Engineer: A leucine in a short loop between helices is the landmark of this site, on a kinesin light chain from Bdelloidea.

The target is: MGEYLKAHSSHEKALEIYQKTLPLNHHHLATSYSNIGLVYSNMRDYSKALTFYEKAFEILQKTLPSNHPHLATIYNNIAKVYYNVKDYSKVLSYSERALNIFQRALPSSHPDIADVKNSIKIVKKEL

The starting minibinder is: SNETPEEKALAEQAEMIDLQAILIKLLEEAKEKGLTEEEFKAKLQKSLKKLLPKVKSPKVKKRIKKIMEEAKENPTFLKDLQKKYEASQ

Co-folded model of the target and the binder:
Amino acid sequence: MGEYLKAHSSHEKALEIYQKTLPLNHHHLATSYSNIGLVYSNMRDYSKALTFYEKAFEILQKTLPSNHPHLATIYNNIAKVYYNVKDYSKVLSYSERALNIFQRALPSSHPDIADVKNSIKIVKKEL
Amino acid sequence: SNETPEEKALAEQAEMIDLQAILIKLLEEAKEKGLTEEEFKAKLQKSLKKLLPKVKSPKVKKRIKKIMEEAKENPTFLKDLQKKYEASQ
């Protein structure tokens, strides 16, 4: 009886640990996908990087206001991947989307605005 | 195969996160459509059976199989899981 109850209790605790280590949370999910995308980008696996950034973006687009700075950060990360694969028209498209959000969400002097504007200027020379 | 330990760990993490994404999608569908316990269980089993052959990590396979078995055995699985989902928002 006692050993049988301990075996059942151990199974229930394993389930609780699995549930605690598998958080059911949109923010965690999006952050996890974005972090995976960044690691693949650093490894130069740009196809996988884009796959995971787009998964993160889809979640954030549904759960955040359209002017939330986190959406612009994802757009900017996607633009950096396209720069590395030399798809400069897509760099421009995603960088302009990021700039539009940053300009609505941040003070005009914010460094992120200047950085994205510089990226757009550089890419236009490549087009 | 030829993956580095770092690549294998990253792929395992991605597989675990894909499992979380499926569970969240199903829980949102259940709330939106008012799914019963049996309807949720059927959709859960179908989704996890589709995912399982794509999973390379033994740890993630074990987690999927455990979720499928516990859903069969718990008549209030949806209710219990929904409570945890809503508490974590």

How do they meet?

Analyst: Binder helix 1 runs from target M43, past I36 and Y33, to the loop holding that leucine, L24. Helices 3 and 4 add contacts around the loop. Every structure and binding effect here is a computed prediction, with no measurement behind it.

Engineer: What does E28F do, in binder helix 1?

Analyst: Predicted affinity falls sharply. Glutamate hydrogen-bonds to target H26, whereas phenylalanine can only rest against it, and binder L23 also loses target L24. This spot seems to prefer a polar partner.

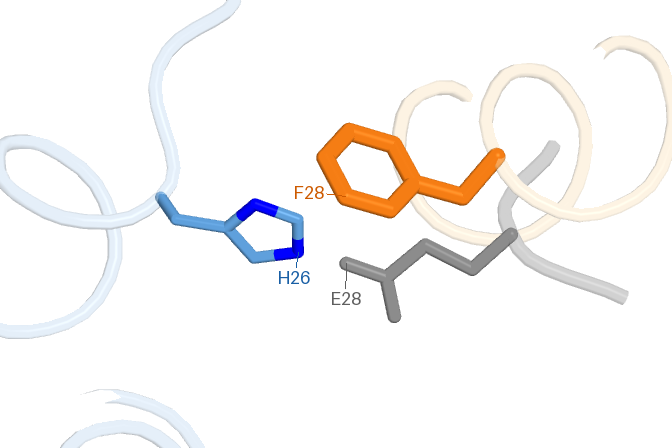
Binder E28F beside target H26, with the old side chain gray, the new one orange and the target blue. The close-ups each come from a single predicted structure, whose polar contacts are dashed; the text counts only contacts that most of the models share.

Engineer: And E7L with E28Q, both in helix 1?

Analyst: The pair is predicted to weaken binding. Leucine still meets target M43 and glutamine keeps the H26 hydrogen bond, though binder Q20 leaves target L22. Removing negative charge may matter, but neither mutation is isolated.

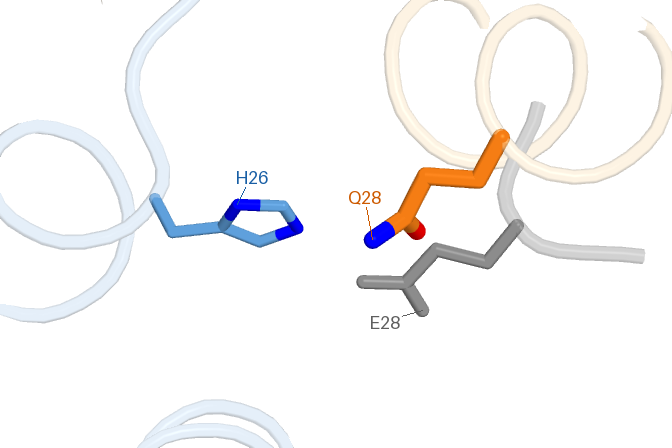
Binder E28Q beside target H26.

Engineer: What about L10V in helix 1 with R63K in helix 3?

Analyst: Predicted affinity rises, and both carry forward in the running best. Valine keeps target I36, V39 and Y40 and adds M43, while binder A14 and I17 gain I36. Lysine gives up arginine's packing against target Y18 and L22, only grazing I17 and T21. The smaller valine may let helix 1 settle closer, though credit belongs to the pair.

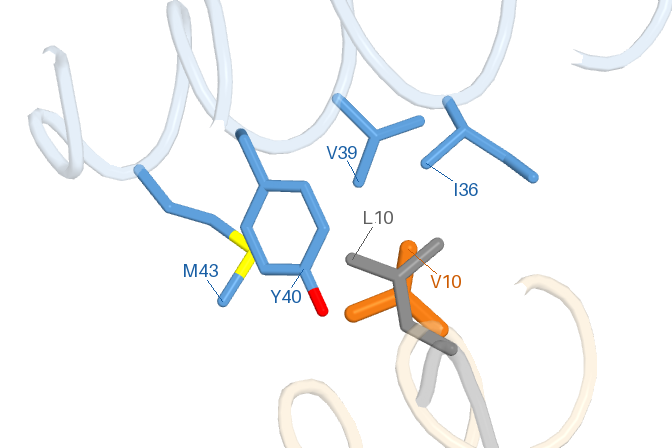
Binder L10V with target I36, V39, Y40 and M43.

Engineer: How does I17W in helix 1 fare with Y85T in helix 4?

Analyst: Predicted affinity drops steeply, and the binder cannot be placed reliably. Its I17 fits against target S32, Y33 and I36, where tryptophan may be too large. Threonine also removes the tyrosine that covers target L24 and hydrogen-bonds to H26. Either could be responsible.

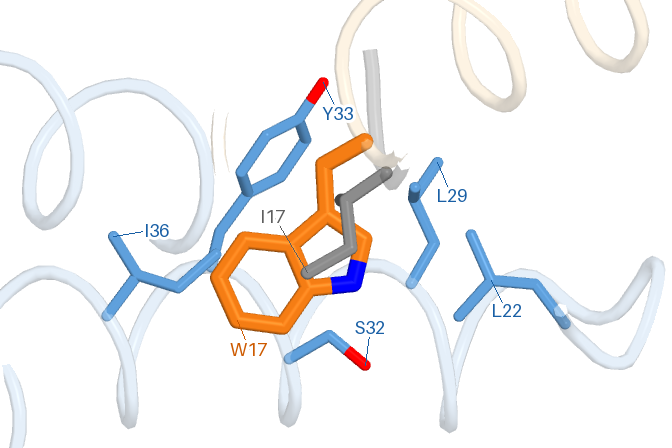
Binder I17W, laid onto the earlier design's pose, with target L22, L29, S32, Y33 and I36.

Engineer: What happens with K84H, in helix 4?

Analyst: It is predicted to weaken binding. Lysine lies along target L15 and Q19; histidine trades Q19 for Y18, and the pose shifts. A salt bridge forms between binder K66 and target E16, but contacts with target L22, L24 and H26 are lost. The long, flexible lysine probably suits the original seating better.

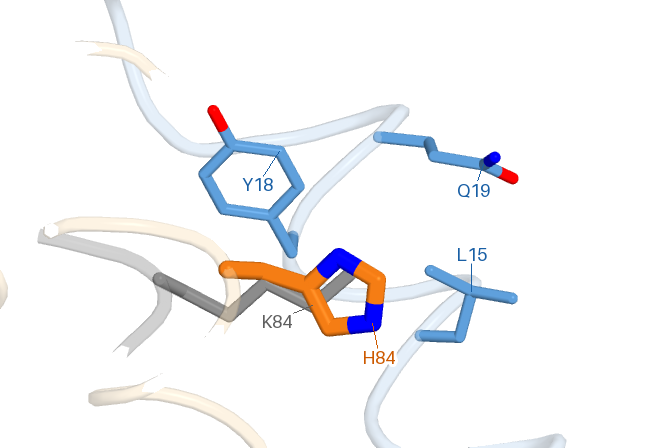
Binder K84H with target L15, Y18 and Q19.

Engineer: And D18V, in helix 1?

Analyst: Predicted affinity falls a long way, with no dependable pose remaining. Aspartate hydrogen-bonds to target Y33 and forms a salt bridge with K55. Valine can do neither, which suggests these polar links anchor the helix.

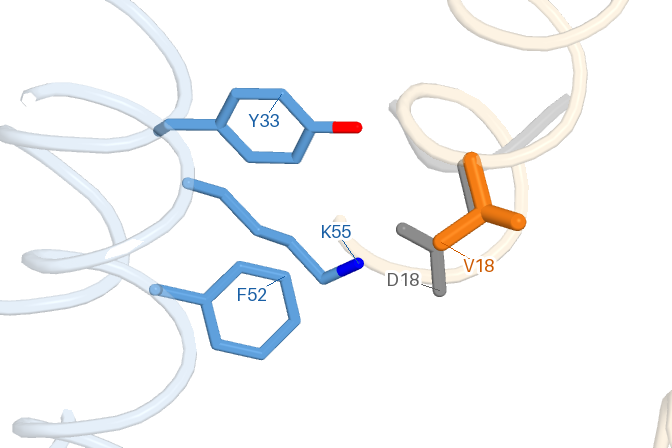
Binder D18V with target Y33, F52 and K55.

Engineer: What comes of E6W in helix 1 with D80W in helix 4?

Analyst: Together they are predicted to weaken binding. Binder W80 settles against target L15, which aspartate only brushes, but W6 loses glutamate's contact with M43. The hydrogen bond from binder Y85 to target H26 also goes. Added bulk apparently fails to repay those losses.

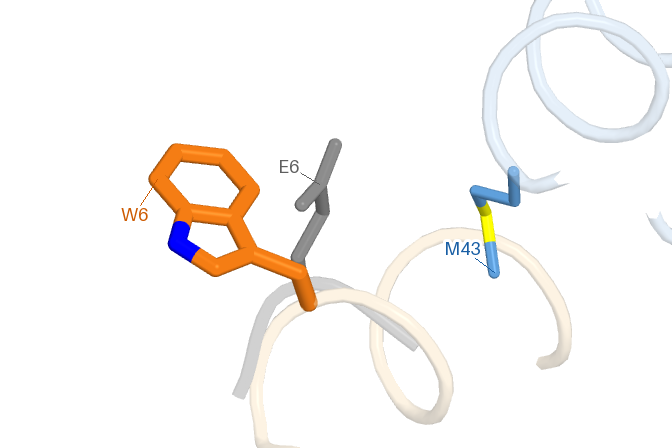
Binder E6W near target M43.

Engineer: How about E7M and Q20M, both in helix 1?

Analyst: Predicted affinity holds about level, so the running best stays. Position 7 still meets target M43. At 20, methionine touches target L24, replacing glutamine's contacts with L22 and L29 and its hydrogen bond to the P23 backbone. Gains and losses may cancel.

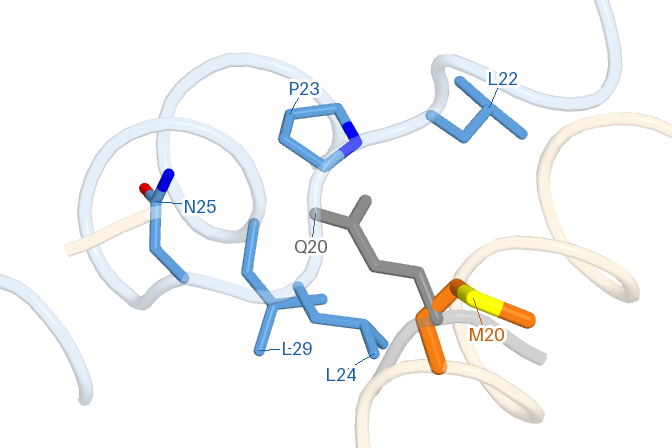
Binder Q20M with target L22, P23, L24, N25 and L29.

Engineer: And Q20E on its own?

Analyst: This mutation is predicted to strengthen binding, and it joins L10V and R63K in the running best. Glutamate keeps target L22 and L29, adds L24, and exchanges the P23 hydrogen bond for bonds to H28 and the backbone of L24 and N25. A carboxylate accepts hydrogen bonds through both oxygens, which plausibly suits the loop's backbone NH groups.

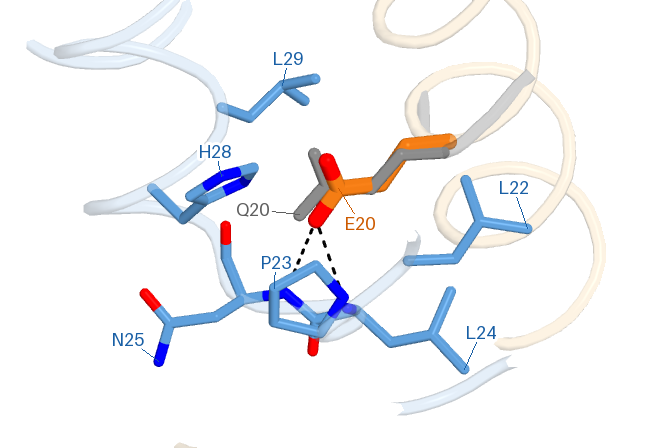
Binder Q20E with target L22, P23, L24, N25, H28 and L29.

Engineer: What do V10T and M16F do, in helix 1?

Analyst: Predicted affinity falls. Threonine keeps target V39 and Y40 but loses I36, perhaps because its hydroxyl suits that greasy patch poorly. Phenylalanine turns to target Y18 and Q19, abandoning methionine's contact with L22, which binder E20 loses too. Both may contribute.

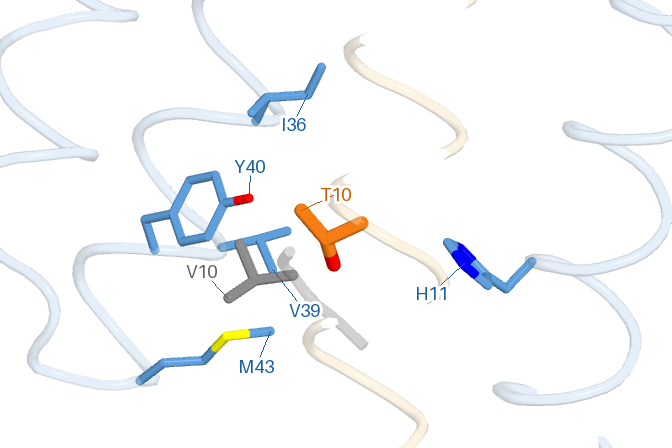
Binder V10T with target I36, V39, Y40 and M43.

Engineer: What about I24R in helix 1 with E73R in helix 3?

Analyst: They are predicted to weaken binding greatly. Isoleucine nestles against target L24, N25 and H26. Arginine hydrogen-bonds to H26 and reaches L29 but leaves L24 and N25, and binder E20 loses its bond to the N25 backbone. Position 73 gives up only a faint touch on target H11, so the disturbed loop contacts are the likelier cause.

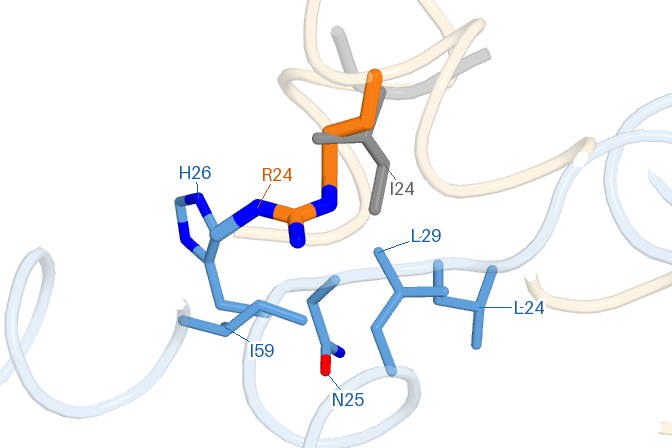
Binder I24R with target L24, N25, H26 and L29.

Engineer: And A14Y, in helix 1?

Analyst: Predicted affinity falls heavily. Alanine sits against target I36 and F52, and tyrosine retains only F52. Binder V10 and Q13 also lose I36, and the salt bridge from binder D18 to target K55 breaks. The large ring probably props the helix away.

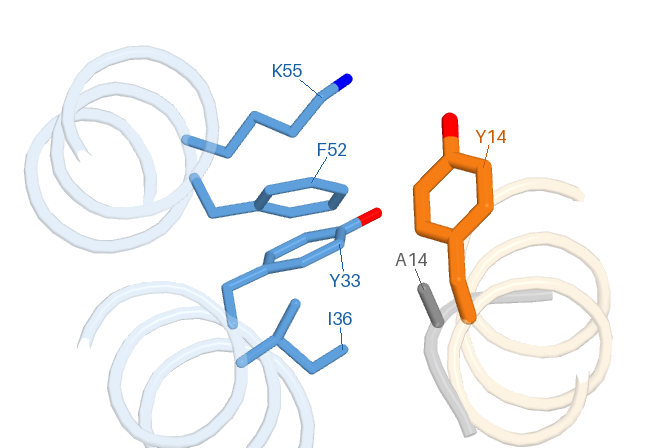
Binder A14Y with target Y33, I36, F52 and K55.

Engineer: How do E28L in helix 1 and E73D in helix 3 compare?

Analyst: The combination is predicted to weaken binding. Leucine only skims target H26, without glutamate's hydrogen bond, and D73 loses a marginal contact with target H11. This fits a preference for glutamate at 28, although the pairing leaves doubt.

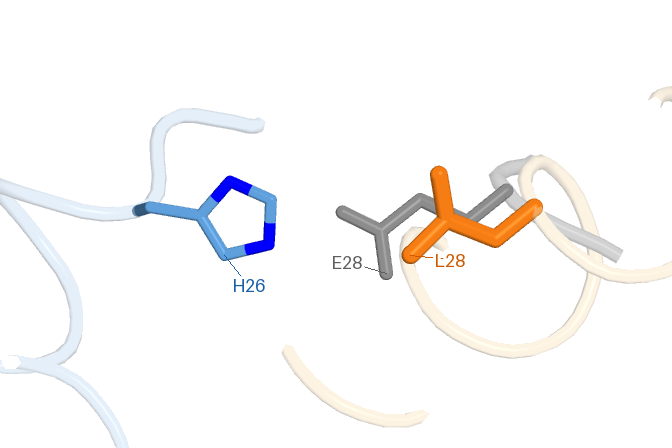
Binder E28L beside target H26.

Engineer: What does L51F do, in helix 2?

Analyst: Predicted affinity is essentially unchanged, and the mutation is not kept. Neither side chain makes lasting contact with the target.

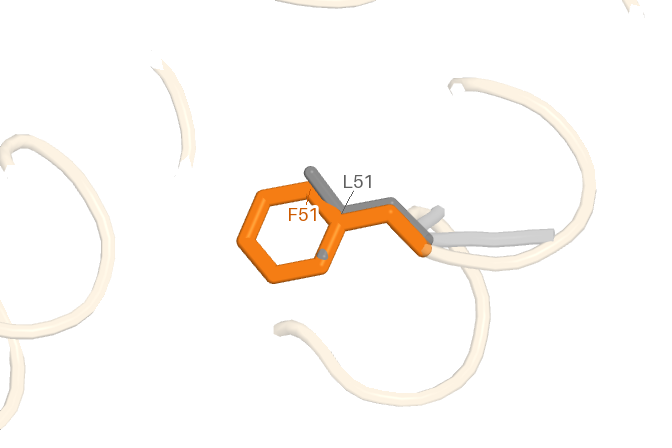
Binder L51F, with no target residue near enough to draw.

Engineer: And Q13F in helix 1 with S88W in helix 4?

Analyst: Predicted affinity declines. Phenylalanine keeps target I36 and adds S32. Tryptophan leans on target P23 and N25 and retains the main-chain bond to N25, but serine's hydrogen bonds to the P23 and L24 backbone disappear. Those may be worth more than the added packing, though the mutations are not separated.

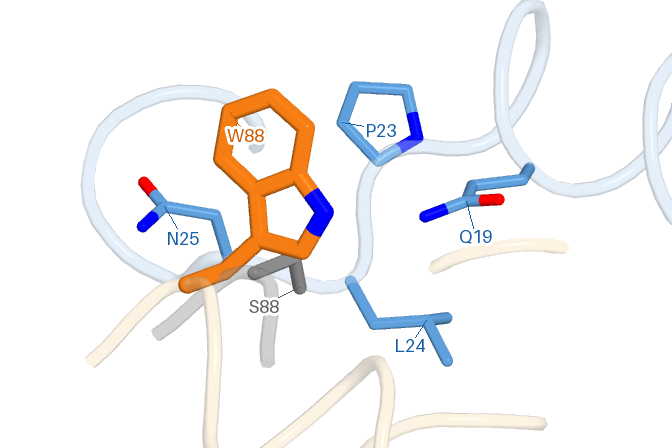
Binder S88W with target Q19, P23, L24 and N25.

Engineer: What about E73K alone, in helix 3?

Analyst: Predicted affinity stays much the same, as does the running best. Lysine drops glutamate's fleeting contact with target H11. Tolerance of a charge reversal suggests this position contributes little, supporting positions 24 and 28 as the sources of the earlier paired losses.

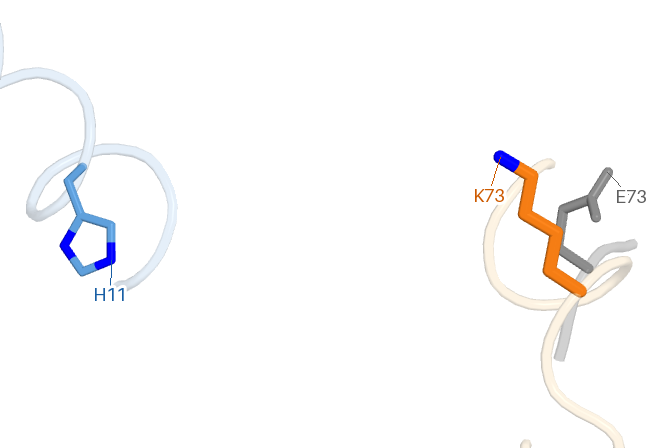
Binder E73K near target H11.

Engineer: Which design comes out best overall?

Analyst: The one carrying L10V, R63K and Q20E. Its predicted affinity is far above the start's, and its interface is modelled with confidence. In it, binder K63 lies against target Y18 and L22 and hydrogen-bonds to T21.

Its sequence is: SNETPEEKAVAEQAEMIDLEAILIKLLEEAKEKGLTEEEFKAKLQKSLKKLLPKVKSPKVKKKIKKIMEEAKENPTFLKDLQKKYEASQ

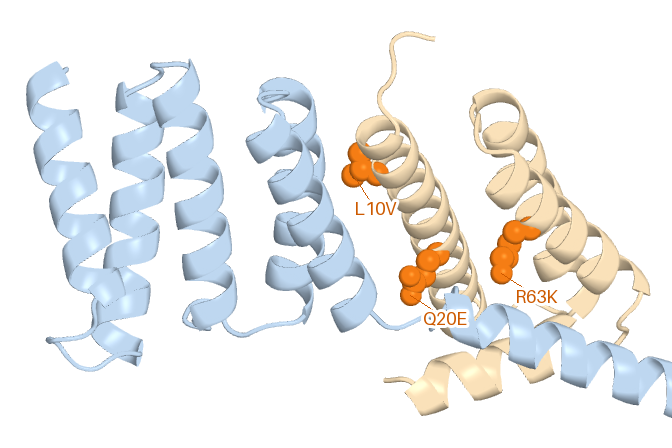
The final complex, with the target pale blue, the binder pale orange and side chains that differ from the start as orange spheres.

Engineer: So what does this target want from a binder?

Analyst: The predictions favor compact, nonpolar side chains along helix 1: binder V10, A14 and I17 around target I36, and binder I24 against the loop. They also favor well-placed carboxylates: binder D18 for target Y33 and K55, E20 for the loop backbone and H28, and E28 for H26. The clearest evidence comes from single mutations at 14, 18, 20 and 28.

On helix 4, they favor flexible K84 along target L15 and Q19 and, less certainly, aromatic Y85 over L24 and small, polar S88 at the loop backbone. Binder positions 51 and 73 appear tolerant. The predictions argue against large rings in snug positions, and against swapping those carboxylates for hydrophobic side chains.